The target was a NUDIX domain-containing protein from Marinilabiliaceae. Its site combined a phenylalanine-rich loop with neighbouring strands and the start of a helix, where hydrophobic and charged side chains lay close together.

Target sequence: MDGSFNIRVYGLCVREGYILLSDEVFQGIEMTKFPGGGLEYGEGTVACLHREFEEERIGKVRSLTHYYTTDFFQAALFFEKTQLLSIYYLVDVEPRADFPVCNRAQFSLGSGGQQLRWVRLQELRAEDLTFPIDRKVVELLQSDAALLS

Starting nanobody (VHH): QVQLQESGGGLVQAGGSLRLSCAASGNTSGINAMGWYRQAPGKERELVASIFRDGKTDYADSVKGRFTISRDNAKNTVYLQMNSLKPEDTAVYYCAAAAGPGDPDGGYYFYEDVYWGQGTQVTVSS

All structures and binding effects were predicted from modelled interfaces, not measured. Numbering is sequential along each chain, and each step was compared with its parent, the best design at that point.

Initially, binder A33, Y37, L47, S50, F52, A96 and A98 surrounded target F78, with Y37 and S50 hydrogen-bonding to its backbone. The binder's CDR3 extended across target F26, M31 and F131.

Following P101L/Y108W in CDR3, the target was predicted to be bound less well than by the parent. Binder P101 had rested against target I29, M31, T130 and F131, while Y108 shared a backbone hydrogen bond with target L77. The variant could not be placed reliably, and neither replacement could be blamed alone.

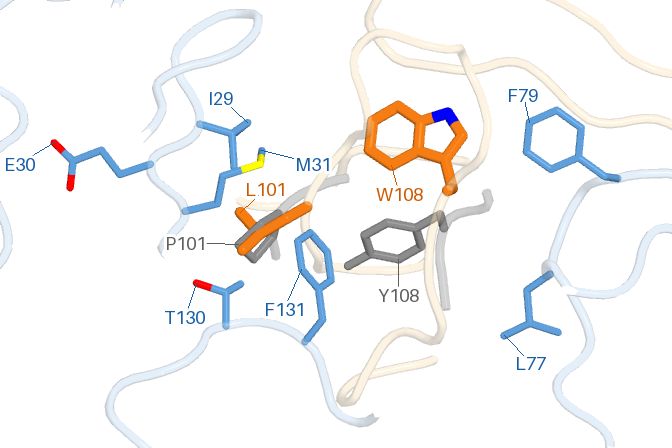
P101L/Y108W near target I29, M31, L77 and F131, with old side chains gray, new ones orange and target residues blue. Each close-up shows one of several predicted models, with close polar atoms joined by dashes; the text goes by what most predictions agree on, which may be fewer bonds.

The next step, A33L in CDR1, was a predicted regression. Binder A33 had touched target F78, and the leucine variant had no dependable pose, possibly because there was little room beside the ring.

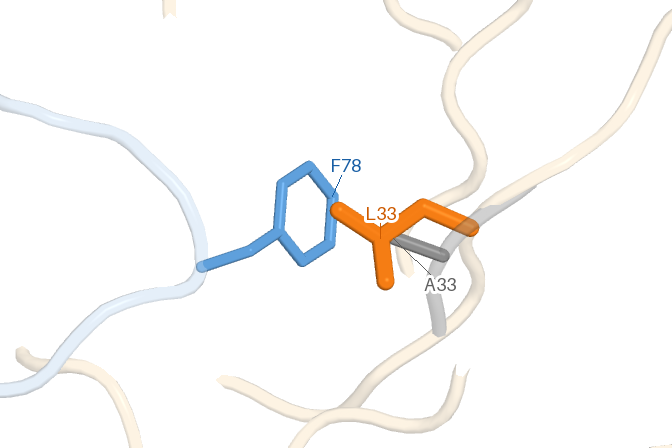
A33L beside target F78.

In modelled binding, the F52V/P104I variant was impaired. Binder F52 in CDR2 had contacted target F78 and F79, and P104 in CDR3 had contacted target F26. The new arrangement was uncertain, leaving the cause unresolved.

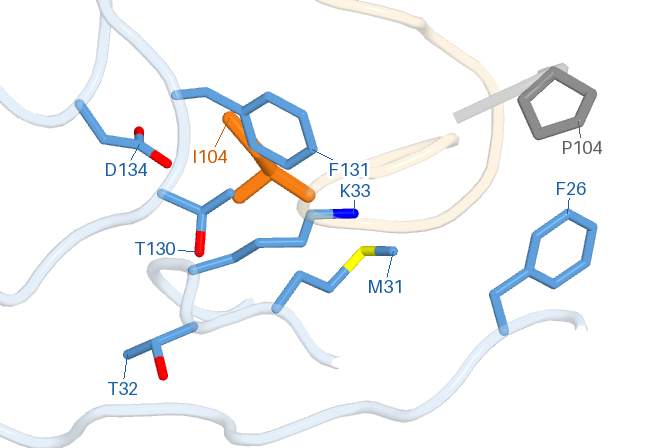
P104I laid onto the parent's pose, near target F26, M31 and F131.

With D105R/G106D/Y108E in CDR3, the predicted interaction was reinforced. Binder D105 and G106 had only grazed target R8 and N6, respectively. In a shifted pose, R105 formed a salt bridge with target E24 and lay against F26, while D106 paired with target R8, touched L84 and made a backbone hydrogen bond to N6. Binder E108 met target L84, F131, P132 and I133, hydrogen-bonding to the I133 backbone.

The backbone bond to target L77 passed from binder position 108 to G107. Binder D103 lost its bridge to target R8, and binder P101 left target I29 and M31. Better charge matching plausibly outweighed these losses, although no replacement was tested alone. All three were carried forward.

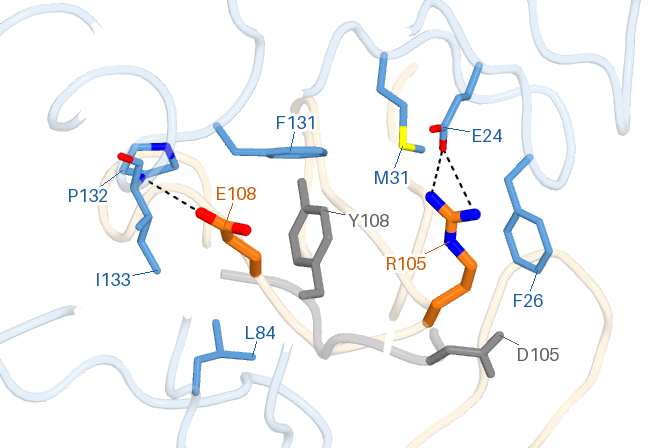
Y108E and D105R with target E24, F26, L84, F131 and I133.

After A97P in CDR3, the target was expected to be bound far less well. Binder A97 had made only marginal contact with target F78, so direct contacts did not explain the result. No reliable pose emerged; proline may have distorted the backbone at the base of the loop.

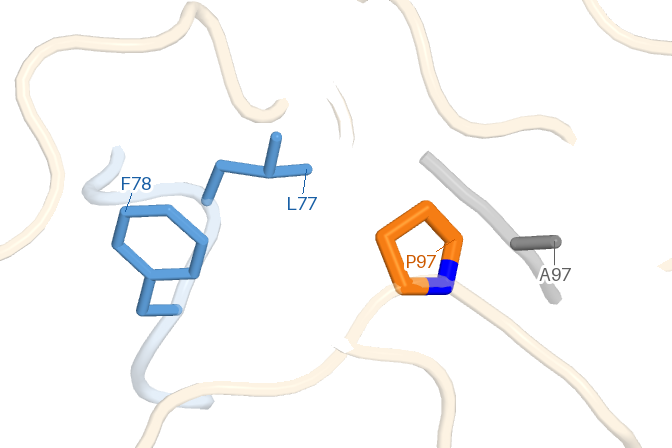
A97P near target L77 and F78.

R105M registered as a large computed regression. Methionine retained a long side chain but removed the charge that had paired binder R105 with target E24. This suggested that the salt bridge mattered, though the variant's own contacts could not be established.

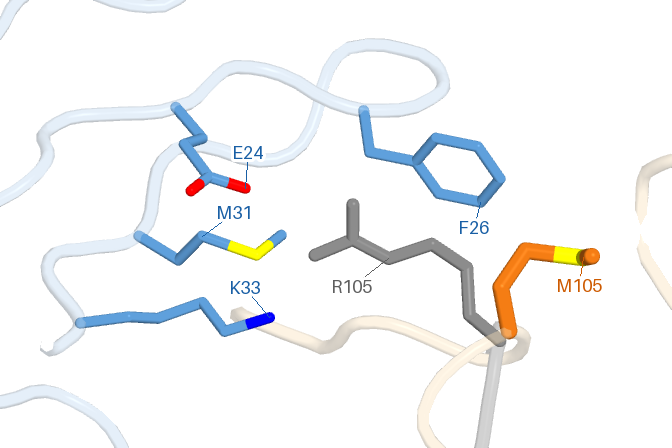
R105M with target E24, F26, M31 and K33.

Predicted binding of the A98E/P104L/F110Y variant was severely impaired. In the parent's CDR3, A98 had contacted target F78, P104 target F26 and I29, and F110 target F131, P132 and R135. A charge beside F78 may have been costly, but the replacements were made together and gave no trustworthy pose.

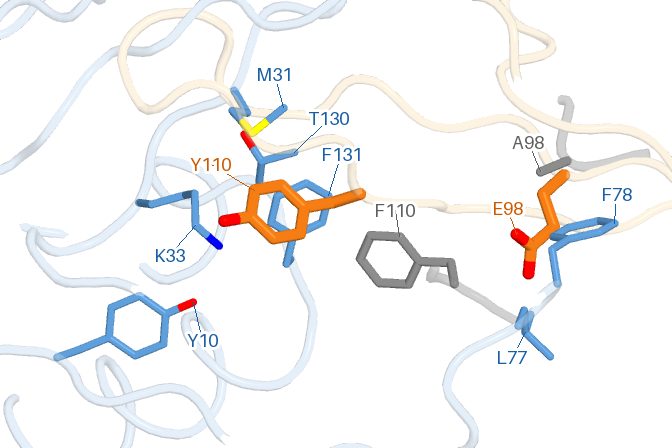
A98E and F110Y laid onto the parent's pose, near target L77, F78 and F131.

Owing to G35E in CDR1, the modelled interaction was badly undermined. Binder G35 had sat just within reach of target F78. The variant's placement was uncertain, but glutamate probably brought bulk and charge into a tight, hydrophobic space.

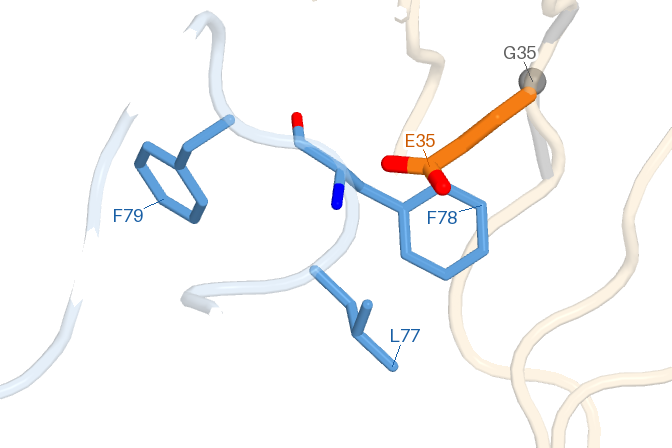
G35E laid onto the parent's pose, beside target L77, F78 and F79.

Following D58N in CDR2, the target was predicted to be bound far better. Binder D58 had hydrogen-bonded to the backbone of target E80. N58 bonded instead to the target F78 backbone and touched F79, while binder D61 gained a backbone hydrogen bond to target E80. Asparagine is similar in size to aspartate but neutral and able to donate a hydrogen bond, which likely suited this loop and eased repulsion from E80. The variant became the parent.

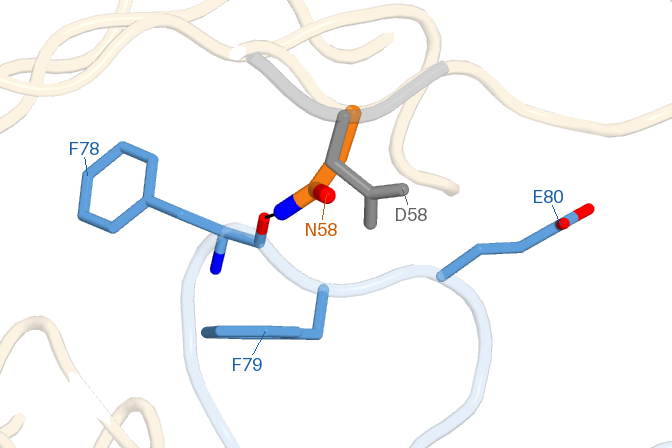
D58N with target F78, F79 and E80.

D54H/G107L marked a large predicted regression. In CDR2, H54 still touched target Q27 but lacked the hydrogen bond made by D54. In CDR3, L107 reached target N6 and F79 but lost the backbone bond to L77. Gains elsewhere, including a salt bridge from binder E108 to target K33, apparently did not compensate.

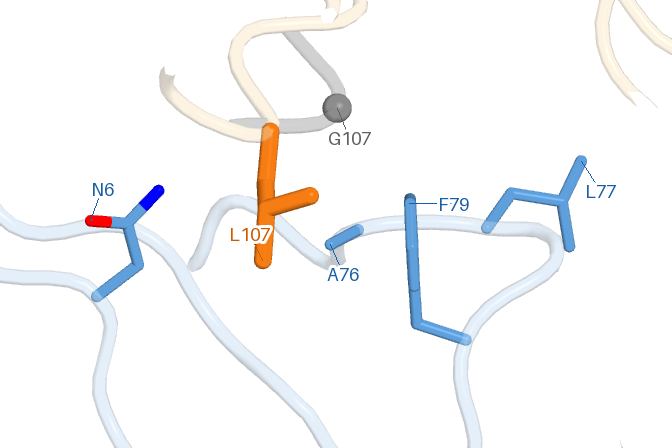
G107L among target N6, A76, L77 and F79.

In computed binding, the CDR3 variant D106E/E108G/Y111T was impaired. Binder E106 bridged to both target R8 and K33 but gave up N6 and L84. G108 shed nearly all of the glutamate's contacts, and T111 lost the tyrosine's hold on target A75 and L77. The bond from binder N58 to target F78 also disappeared, so the added salt bridge seemed a poor trade.

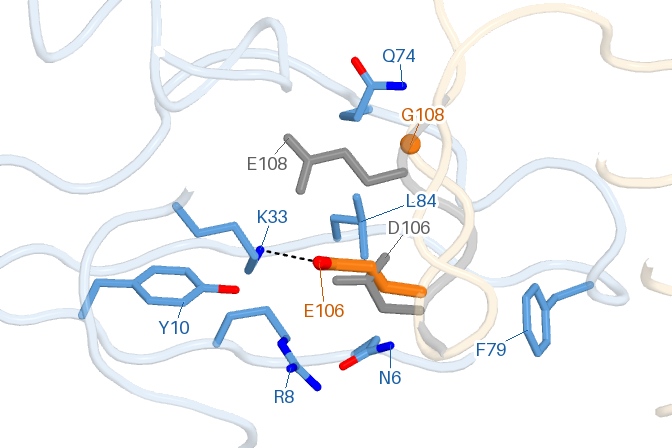
D106E and E108G with target N6, R8, K33 and L84.

Through G102V/F110D in CDR3, the predicted interaction was strengthened. Binder G102 had skimmed target I29 and F131, whereas V102 settled against target L77. Binder F110 had lain on target F131, P132 and R135; D110 kept P132 and formed a salt bridge with R135. Either the hydrophobic contact or the charge pair could have offset the packing lost elsewhere, including that of binder F52 on target F79 and binder A98 on target F78. Both replacements were kept.

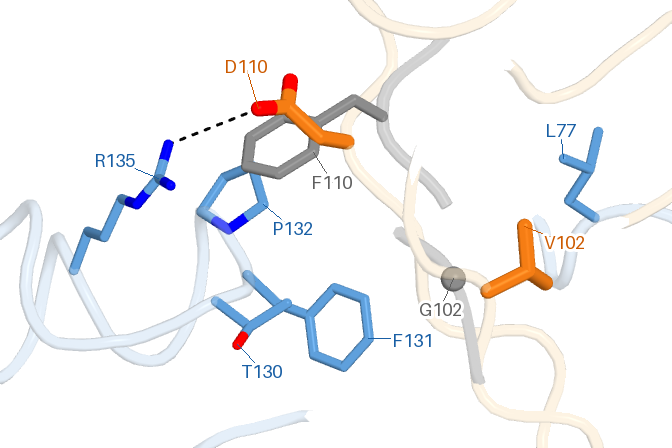
F110D and G102V with target L77, F131, P132 and R135.

After F52L in CDR2, the target was expected to be bound about as well as before. Leucine lost the ring's contact with target F78 and only brushed Q27. Binder S50 lost its bond to target F78, while binder D103 gained a salt bridge with target K33. These changes may have balanced out, and the parent was retained.

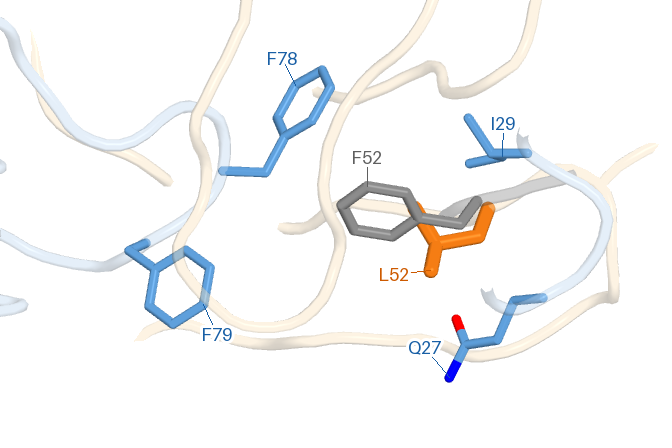
F52L near target Q27, I29, F78 and F79.

G107W/Y109I/D110L in CDR3 was a modelled regression. Binder W107 lay against target A76 and F79 but, like L107 earlier, lacked the backbone bond to L77. Binder I109 preserved the tyrosine's contact with target L77, and L110 touched target P132 and R135 without a salt bridge. Binder D106 also lost target N6, and binder E108 its bridge to target K33. Added hydrophobic contact appeared not to replace these polar bonds.

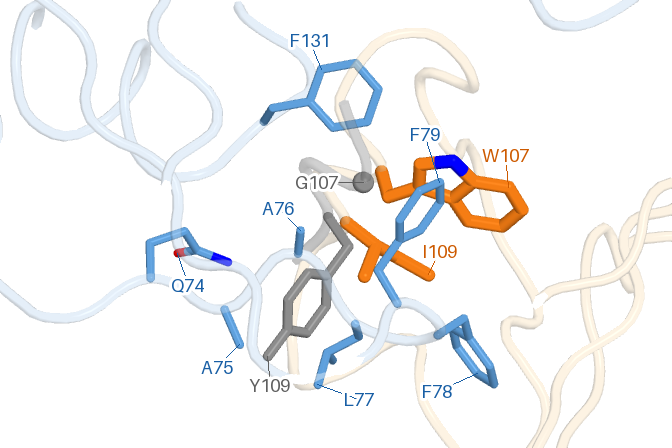
G107W and Y109I with target A76, L77 and F79.

For the D103E/R105P/E108K variant, predicted binding was greatly impaired. In the parent's CDR3, D103 had contacted target M31 and F131, while R105 and E108 paired with target E24 and K33, respectively. No convincing pose was found, but proline and lysine could not have preserved those pairs, a plausible source of the decline.

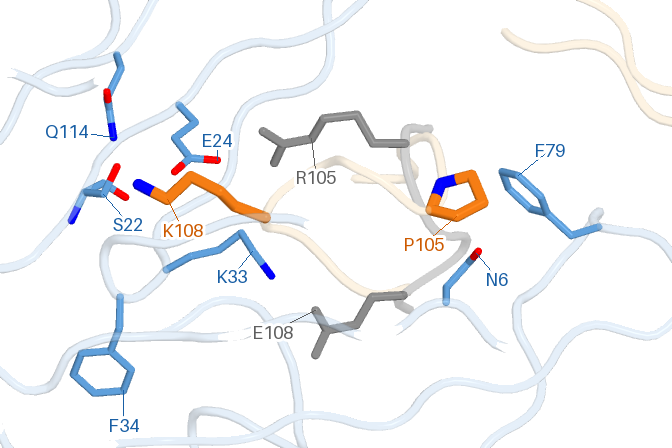
E108K and R105P laid onto the parent's pose, near target N6, E24 and K33.

With N58L/A98M/D103M, the computed interaction was sharply undermined. Leucine could not reproduce the side-chain bond from binder N58 to target F78. The methionines enlarged binder position 98 near target L77 and F78 and neutralized position 103 beside target M31 and F131. The complex was too uncertain to show what contacts resulted.

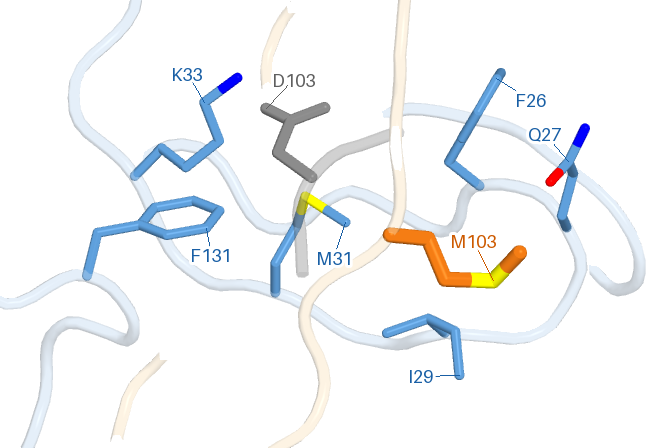
D103M with target F26, M31, K33 and F131.

The best design overall carried D58N/G102V/D105R/G106D/Y108E/F110D. Its interface was modelled with confidence, and it was predicted to bind far better than the starting nanobody.

Final sequence: QVQLQESGGGLVQAGGSLRLSCAASGNTSGINAMGWYRQAPGKERELVASIFRDGKTNYADSVKGRFTISRDNAKNTVYLQMNSLKPEDTAVYYCAAAAGPVDPRDGEYDYEDVYWGQGTQVTVSS

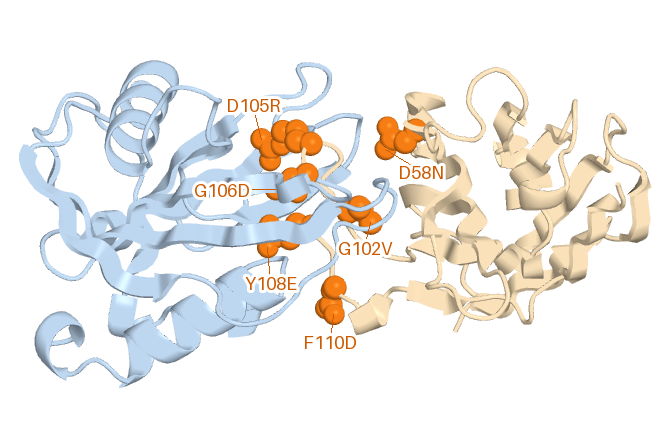
The final complex, with the target pale blue, the binder pale orange and side chains differing from the start as orange spheres.

Overall, the predictions favored a binder that enclosed target F78, with small residues at 33 and 35, hydrophobic contact from Y37 and L47, and hydrogen bonds from Y37, S50 and a neutral N58 to the target backbone. Binder position 52 accepted phenylalanine or leucine. In CDR3, they favored complementary charges: binder R105, D106, E108 and D110 opposite target E24, R8, K33 and R135, respectively, with only R105 tested alone. Binder V102 and the backbone of G107 engaged target L77. The predictions disfavored bulk or charge in the F78 pocket, proline at binder position 97 and loss of the charge at 105, as well as combinations that enlarged G107 or removed the acids at 108 and 110.